# Reworking an antibody against tropinone reductase I

Tropinone reductase I is a plant enzyme of tropane alkaloid biosynthesis. The target here may represent only part of it: MTALVTGGTRGIGHAVVEELAELGATVYTCSRNEEALNKCLQEWSVKGFKVNGCVCDVSSRPQRVKLIQNVSSAFHGKLNILVSSITPM

The binder is an antibody Fv, with paired heavy-chain and light-chain variable domains: VH: EVQLVESGGGLIQPGGSLRLSCSASEFIPNSSLQTWVRQAPGKGLEWVSIIWGGGNIVYADSVKGRFSISRDDSRNTLYLQMNSLRAEDTAVYYCARLQLTPTPSGGIDYSLIWGQGTMVTVSS VL: QSALTQPPSASGSPGQSVTISCTGTRSDVGDLDYLSWYQQHPGKAPKLIISEGSNRQSGVPARFSGSKSGNRASLTVSGLQTEDEADYYCSSDPDLDSVGVFGTGTKVTVL

Here is the predicted structure of the unmutated complex.
């Protein structure tokens, strides 16, 4: 089970990432804050969670396009779950 | 439809203690975000405390050292132990939990599910 | 004094649009990716309706939309209906080391 959760480095999004990872999902996330992202990815790795991510400002269409390309590459095109904050189209 | 039910509210004198409980109307898997939010009569909302799935706990400055959040995974219950109560703690206390739900399109939505609140009145 | 300021009230007739602002008095409001909107009908628990500034929660009518620009978040209710009469709060999300902050609240009245 593969999932994309935007804004997963704090707040409610962080809880969503952890809940999915506890259920055995492989999760990809993003944040505008590189330092926060790297800290979270390190902590999740120590916990044995399968979480990757990249820096992304989801309000930027070019960055959303790059995010989707990174996710597709990381999951080999097999994204099962999208936890939405990527919309609108 | 799952609902959370708070209990343990009531009238208490300043300096007293109360323990609030929050249980589900039916079984809910453990949540990565469980929280207490309060609302003084006629006032706005205030976050009181959060317990995260990994066990990290956060408190509002106004309650640090007096309140203690905990959970009992075997009873699917969230608690708030309130000590050294003050008049300004008078409020309706709501519990809330993160819930993930499948969507018809095959994805996952998330939401907070809430109890209906329990009233705590701190007065002589 | 709250860190997230909202107008105390807003009103409109059925079918009109109402926009509620949420602005910070500090720089931590500038992270609008982690700002949410809650609706509270009288005597009821709050309900999360918008997360991450603009992500509408499941079951929330499309007439509710969130937006952000600079240090300001906005909730817009288009096509106002009588059931939209409620209190609305913005809030920063809680974090691993701090609770969130609710805004001062806005009472929306449908005329």
């Amino acid at each position: 089970m593969t999932a994309l959760v935007t804004g997963g480095t704090r707040g409610i999004g962080h809880a969503v990432v952890e809940e999915l990872a506890e259920l055995g999902a492989t999760v990809y996330t993003c944040s505008r804050n590189e330092e926060a992202l790297n800290k979270c990815l390190q902590e999740w790795s120590v916990k044995g969670f399968k979480v990757n991510g990249c820096v992304c400002d989801v309000s930027s269409r070019p960055q959303r396009v790059k995010l989707i390309q990174n996710v597709s590459s990381a999951f080999h095109g097999k994204l099962n779950i999208l936890v939405s904050s990527i919309t609108p189209m | 439809e799952v609902q959370l039910v708070e209990s343990g509210g009531g009238l208490i004198q300043p300096g007293g203690s109360l323990r609030l409980s929050c249980s589900a109307s039916e079984f809910i898997p453990n949540s990565s975000l469980q929280t207490w939010v309060r609302q003084a009569p006629g006032k706005g909302l205030e976050w009181v405390s959060i317990i995260w799935g990994g066990g990290n706990i956060v408190y509002a400055d106004s309650v640090k050292g007096r309140f203690s959040i905990s959970r009992d995974d075997s009873r699917n219950t969230l608690y708030l132990q309130m000590n050294s109560l003050r008049a300004e703690d008078t409020a309706v206390y709501y519990c809330a939990r993160l819930q993930l739900t499948p969507t018809p399109s095959g994805g996952i939505d998330y939401s907070l599910i809430w109890g209906q609140g329990t009233m705590v009145t701190v007065s002589s | 004094q709250s860190a997230l300021t909202q107008p105390p009230s807003a009103s409109g007739s059925p079918g009109q649009s109402v926009t509620i602002s949420c602005t910070g008095t500090r720089s931590d409001v500038g992270d609008l990716d982690y700002l949410s909107w809650y609706q509270q009908h009288p005597g009821k628990a709050p309900k999360l309706i918008i997360s991450e500034g603009s992500n509408r929660q499941s079951g929330v009518p499309a007439r509710f939309s969130g937006s952000k620009s600079g240090n300001r978040a906005s909730l817009t209710v288009s096509g106002l209906q009588t059931e939209d009469e409620a209190d609305y709060y913005c809030s920063s999300d809680p974090d691993l080391d701090s609770v969130g902050v609710f805004g001062t609240g806005t009472k929306v009245t449908v005329l």

Residues are numbered sequentially along each chain, without an antibody numbering scheme. The site covers a target helix from Ile12 to Leu23, the glycine-rich loop before it, and nearby residues including Arg32, Ile81 and Val83.

All structures and outcomes here come from computation, not measurement. Each candidate is built from the best design so far, the incumbent, and compared with it.

## Light-chain Asp34 and Ser94

The light chain takes aspartate in place of Tyr34 and serine in place of Pro94. Predicted binding is essentially unchanged, so the starting design remains the incumbent.

Tyr34 rests against target Gly7 and Arg10 and hydrogen-bonds to Thr9 and the Gly7 backbone. Aspartate trades this for a salt bridge to target Arg32, while serine keeps proline's backbone bond to target Gly11. New heavy-chain contacts with target His14 and Glu18 may help balance the exchange.

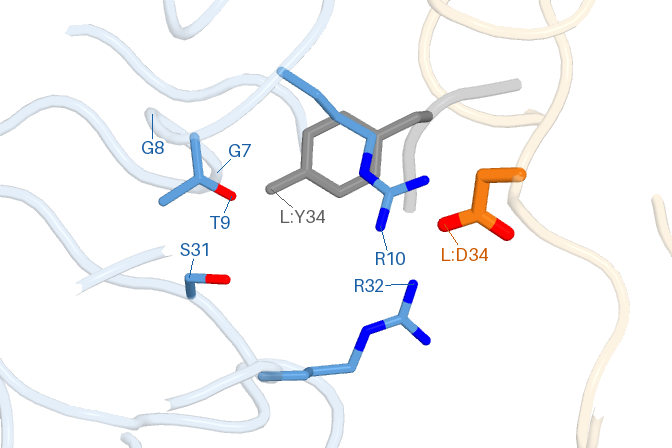
Aspartate in place of light-chain Tyr34 near target Gly7, Arg10 and Arg32, with the old side chain gray, the new one orange and the target blue. In every panel, a dashed line is a polar contact in that particular model; the discussion ignores those that don't recur across predictions.

## Light-chain Gly33 and Asn95

With glycine in place of light-chain Asp33 and asparagine in place of light-chain Asp95, predicted binding is weaker.

These aspartates form salt bridges with target Arg32 and Arg10, respectively. Removing both charges plausibly costs that attraction, though the candidate has no reliable pose to confirm it.

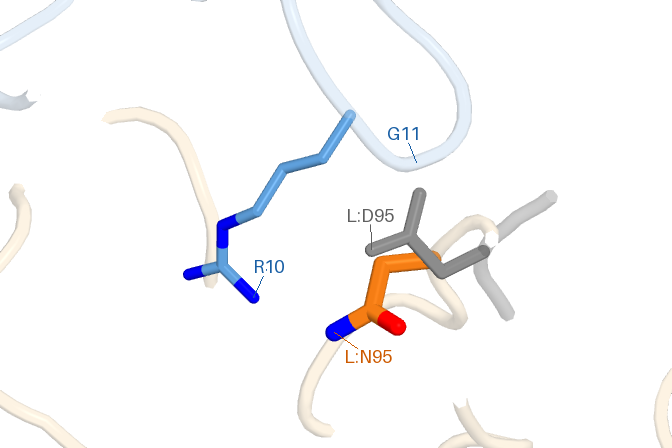
Asparagine in place of light-chain Asp95, beside target Arg10 and Gly11.

## Heavy-chain Phe100 and light-chain Ser33

Phenylalanine in place of heavy-chain Leu100, together with serine in place of light-chain Asp33, weakens predicted binding.

The leucine lies against target Val16, Glu19 and Leu20, where a ring may fit poorly, and serine cannot form a salt bridge with target Arg32. The modelled complex is uncertain, and either change could be responsible.

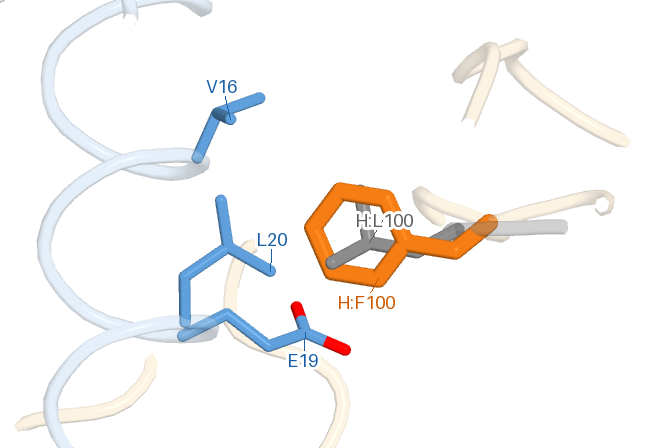
Phenylalanine in place of heavy-chain Leu100, near target Val16, Glu19 and Leu20.

## Heavy-chain Ala100 and Thr107

This candidate has alanine in place of Leu100 and threonine in place of Gly107, both in the heavy chain. Its predicted binding is weaker.

Alanine would cover less of the helix, while threonine adds bulk where glycine only grazes target Ile81. Without a trustworthy pose, both explanations remain guesses.

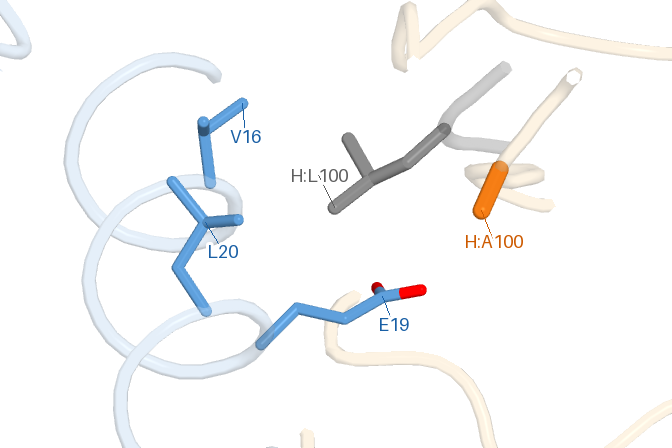
Alanine in place of heavy-chain Leu100, overlaid on the earlier design's pose beside target Val16, Glu19 and Leu20.

## Heavy-chain Ile98

Isoleucine in place of heavy-chain Leu98 makes predicted binding much weaker.

Leucine nestles against target Ala15 and Val16. Isoleucine is the same size but branches closer to the backbone, so shape seems to matter here, although its contacts cannot be modelled with confidence.

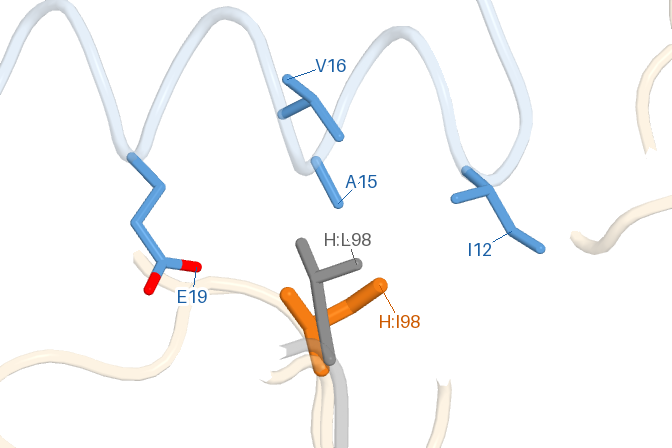
Isoleucine in place of heavy-chain Leu98, near target Ala15 and Val16.

## Heavy-chain Trp108 and light-chain Asn93

Next come tryptophan in place of heavy-chain Ile108 and asparagine in place of light-chain Asp93. Predicted binding weakens.

Ile108 touches target Ile81, and Asp93 hydrogen-bonds to the backbone of target Ile12. Tryptophan may be too bulky, or neutral asparagine may suit the start of a helix less well than a negative charge. No dependable structure emerges to distinguish them.

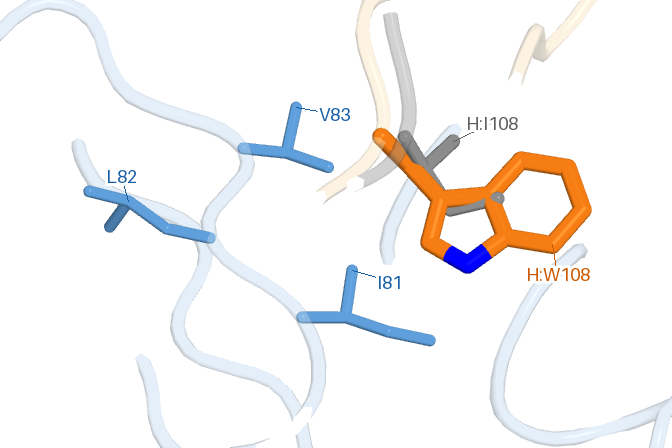
Tryptophan in place of heavy-chain Ile108, beside target Ile81, Leu82 and Val83.

## Heavy-chain Ile33 and light-chain Ser33

Pairing isoleucine in place of heavy-chain Leu33 with serine in place of light-chain Asp33 gives weaker predicted binding.

Altered branching could disturb leucine's fit against target Ile12 and Ala15, and the charge facing target Arg32 is again reduced. The new contacts are too uncertain to interpret.

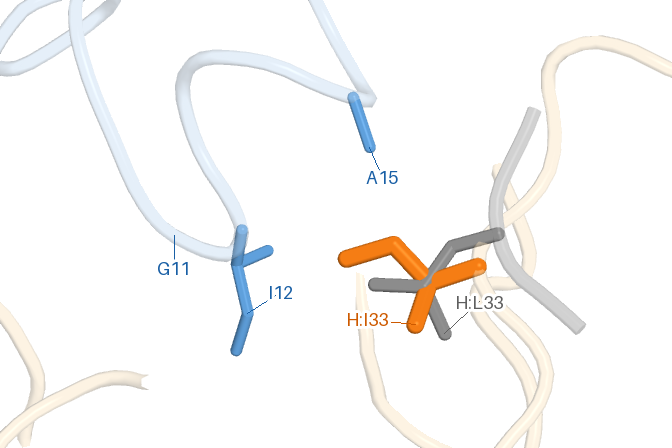
Isoleucine in place of heavy-chain Leu33, near target Gly11, Ile12 and Ala15.

## Light-chain Ile96

With isoleucine in place of light-chain Leu96, predicted binding is weaker.

The leucine leans on target His14. Isoleucine may meet that ring less comfortably, but the candidate's placement is unresolved.

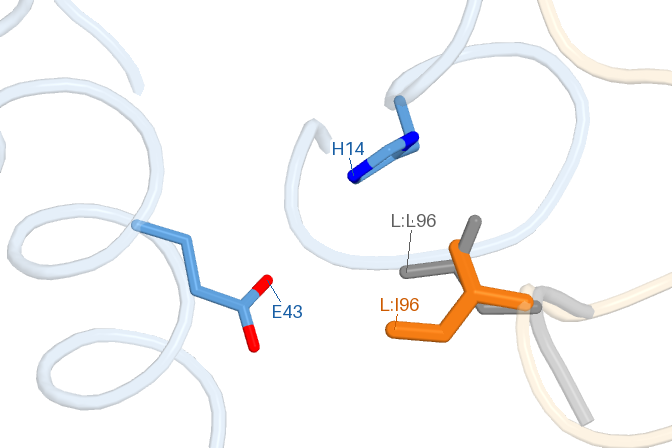
Isoleucine in place of light-chain Leu96, with target His14 and Glu43.

## Light-chain Phe34 and Tyr52

The light chain receives phenylalanine in place of Tyr34 and tyrosine in place of Glu52. Predicted binding is much stronger, and this candidate becomes the incumbent.

Phenylalanine gives up tyrosine's hydrogen bonds but still covers target Gly7 and Arg10. Where Glu52 only skims the surface, Tyr52 settles against target Thr6, Gly7 and Val58. That added packing may explain the gain, though the changes are not tested separately.

Elsewhere, light-chain Leu48, Asn55 and Arg56 gain contacts with target Ile12, Thr6 and Ser85, respectively. Heavy-chain Leu100 loses its packing against target Val16, as does light-chain Leu96 against target His14.

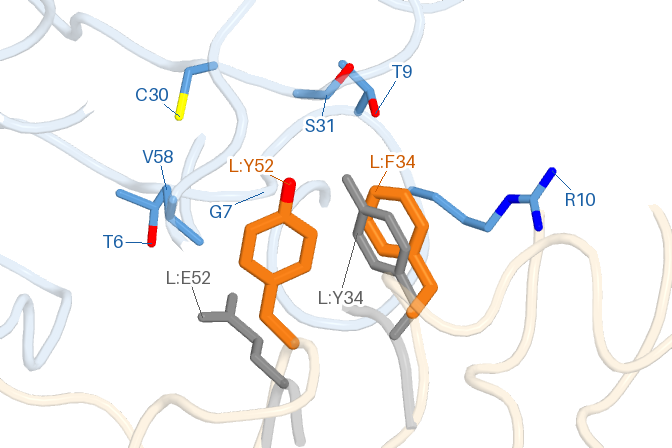
Tyrosine in place of light-chain Glu52 and phenylalanine in place of light-chain Tyr34, near target Thr6, Gly7, Arg10 and Val58.

## Light-chain Leu57

Leucine in place of light-chain Gln57 strengthens predicted binding and is carried forward.

Neither residue touches the target consistently, and heavy-chain Ser32 loses a hydrogen bond to the backbone of target Ala15. The contacts do not explain this gain.

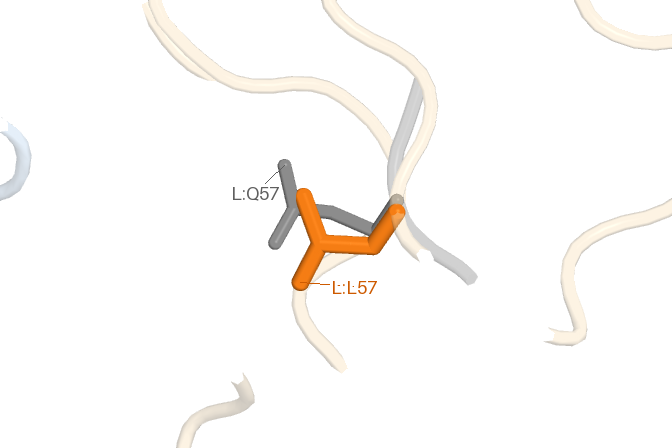
Leucine in place of light-chain Gln57, with no target residue close enough to draw.

## Light-chain Tyr34 and Glu52

Tyrosine in place of Phe34 and glutamate in place of Tyr52 restore the original light-chain residues. Predicted binding is weaker, so the incumbent stays.

Tyr34 hydrogen-bonds to target Thr9, and Glu52 to target Thr6, Gly7 and Ser84. However, the packing against target Val58 disappears, along with light-chain Leu48's contact with target Ile12. Nonpolar coverage seems worth more here than these bonds, perhaps because polar groups must shed water to form them.

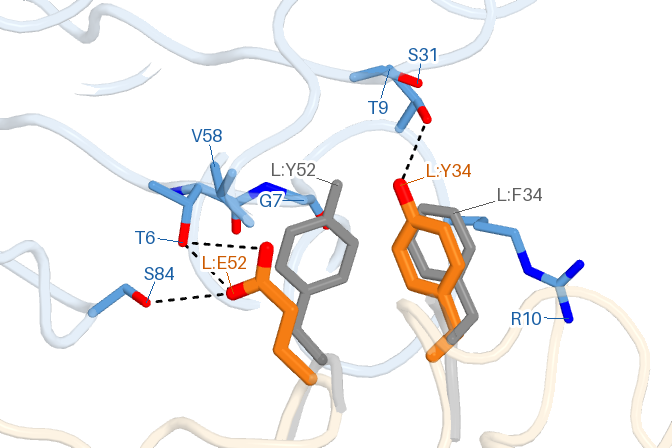
Glutamate in place of light-chain Tyr52 and tyrosine in place of light-chain Phe34, near target Thr6, Thr9, Val58 and Ser84.

## Heavy-chain Arg52 and Arg53

The heavy chain takes arginine in place of both Trp52 and Gly53. Stronger predicted binding makes this the new incumbent.

Tryptophan sits against target Gly11 and Ala15. Arg52 keeps the Ala15 contact, hydrogen-bonds to target His14 and forms a salt bridge with target Glu18. Arg53 reaches target Glu22 from a previously unengaged position. Long, positive side chains plausibly suit this acidic helix face. Nearby, heavy-chain Ser32 engages target Ala15 and Glu19 more fully, while heavy-chain Leu33 loses target Ile12.

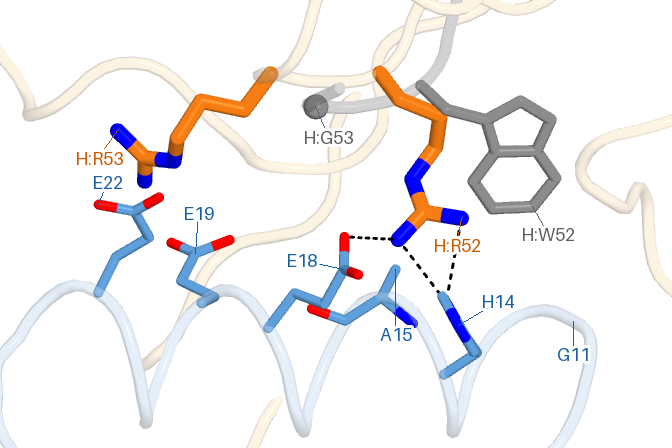
Arginines in place of heavy-chain Trp52 and Gly53, beside target His14, Glu18 and Glu22.

## Heavy-chain His110

Histidine in place of heavy-chain Tyr110 leaves predicted binding weaker.

Tyrosine spans target Ile12, Val16 and Val83, whereas histidine reaches only the valines. The smaller, more polar ring probably covers this hydrophobic patch less well.

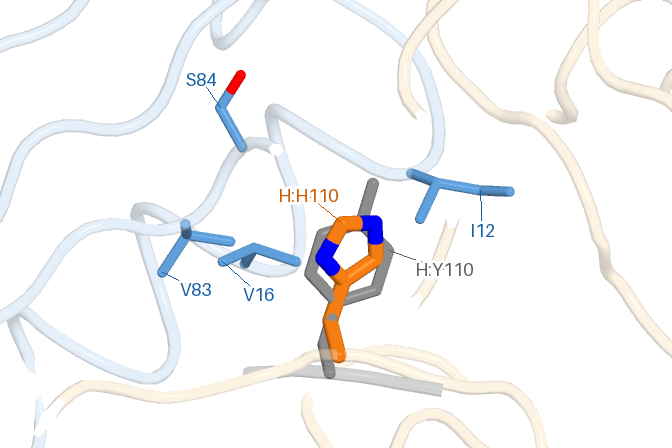
Histidine in place of heavy-chain Tyr110, near target Ile12, Val16 and Val83.

## Light-chain Ser52 and Pro95

With serine in place of light-chain Tyr52 and proline in place of light-chain Asp95, predicted binding is far weaker.

Serine loses tyrosine's packing against target Thr6, Gly7 and Val58. Proline still touches target Arg10 but lacks aspartate's salt bridge and its bond to the target Gly11 backbone. Heavy-chain Arg52 also exchanges its helix contacts for a bond to that backbone, so the cost may be spread across the interface.

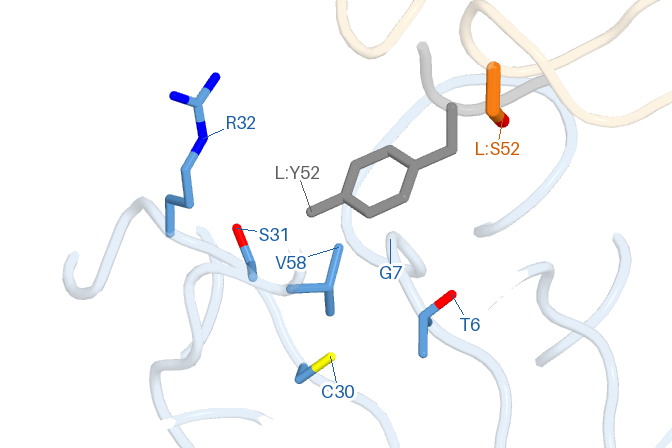
Serine in place of light-chain Tyr52, near target Thr6, Gly7 and Val58.

## Light-chain Gln95 and Tyr96

Here the light chain carries glutamine in place of Asp95 and tyrosine in place of Leu96. The result is weaker predicted binding.

Glutamine offers target Arg10 a hydrogen bond instead of a salt bridge, and tyrosine finds no steady partner where leucine brushes target His14. Light-chain Asp31 picks up a salt bridge to Arg10, apparently without making up the difference.

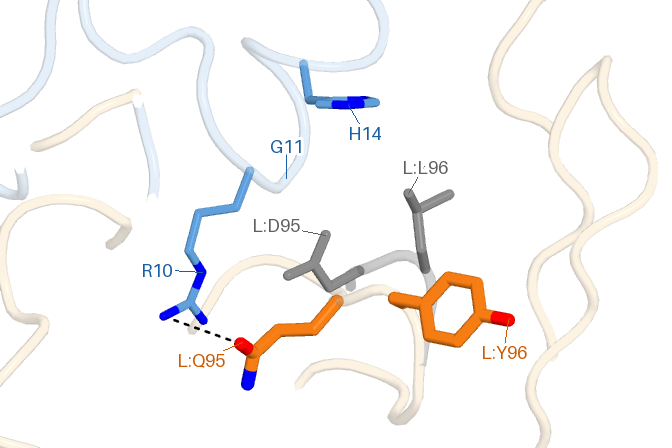
Glutamine in place of light-chain Asp95 and tyrosine in place of light-chain Leu96, near target Arg10, Gly11 and His14.

## Heavy-chain Leu53 and Gly100

Leucine in place of heavy-chain Arg53, combined with glycine in place of heavy-chain Leu100, makes predicted binding much weaker.

Leu53 meets target Glu18 rather than Glu22 and brings no complementary charge. Gly100 all but abandons target Glu19 and Leu20. Heavy-chain Tyr110 takes up those contacts but loses target Ile12, suggesting that it fills one gap by opening another.

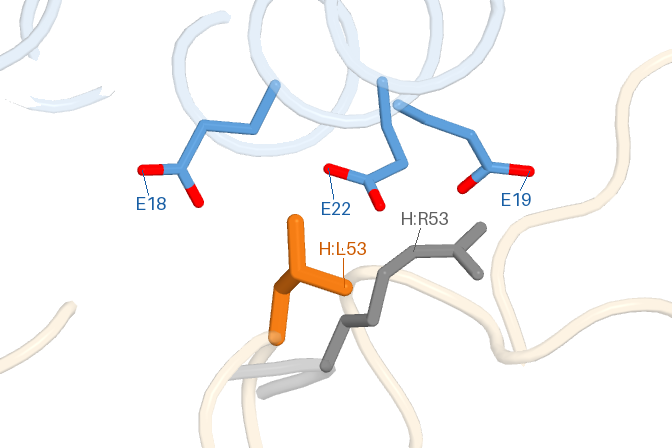
Leucine in place of heavy-chain Arg53, beside target Glu18, Glu19 and Glu22.

## The resulting design

The best design carries light-chain Phe34, Tyr52 and Leu57 with heavy-chain Arg52 and Arg53. Its predicted binding is much stronger than the starting design's, and its interface is modelled with confidence.

Its sequence is: VH: EVQLVESGGGLIQPGGSLRLSCSASEFIPNSSLQTWVRQAPGKGLEWVSIIRRGGNIVYADSVKGRFSISRDDSRNTLYLQMNSLRAEDTAVYYCARLQLTPTPSGGIDYSLIWGQGTMVTVSS VL: QSALTQPPSASGSPGQSVTISCTGTRSDVGDLDFLSWYQQHPGKAPKLIISYGSNRLSGVPARFSGSKSGNRASLTVSGLQTEDEADYYCSSDPDLDSVGVFGTGTKVTVL

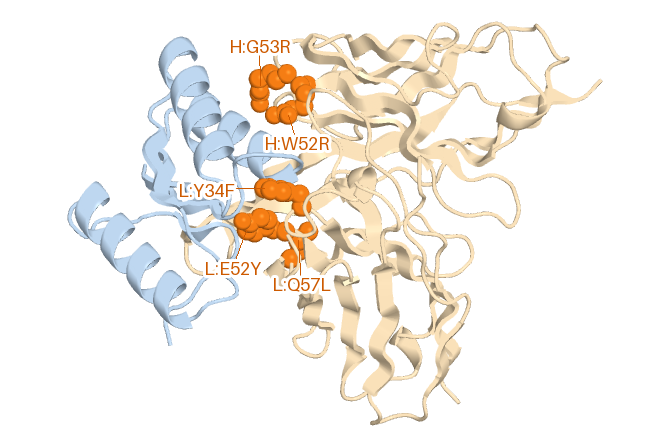
The whole final complex, with the target pale blue, the binder pale orange and side chains that differ from the start as orange spheres.

## What this target wants from a binder

The predictions favor a closely fitted hydrophobic center. In the heavy chain, that means leucines at 33, 98 and 100 along the target helix, Ile108 against target Ile81, and Tyr110 across target Ile12, Val16 and Val83. In the light chain, the aromatic pair Phe34 and Tyr52 covers the region around target Gly7.

Around that center, they favor complementary charges. Heavy-chain Arg52 and Arg53 face target Glu18 and Glu22. Light-chain Asp31 and Asp33 pair with target Arg32, light-chain Asp95 pairs with target Arg10, and light-chain Asp93 hydrogen-bonds to the start of the helix.

Single changes argue against isoleucine at heavy-chain 98 or light-chain 96, and against histidine at heavy-chain 110. Paired changes suggest, less directly, that a design should avoid neutralizing light-chain Asp33, Asp93 or Asp95, resizing heavy-chain Leu100, or trading light-chain Tyr52 for a smaller polar residue.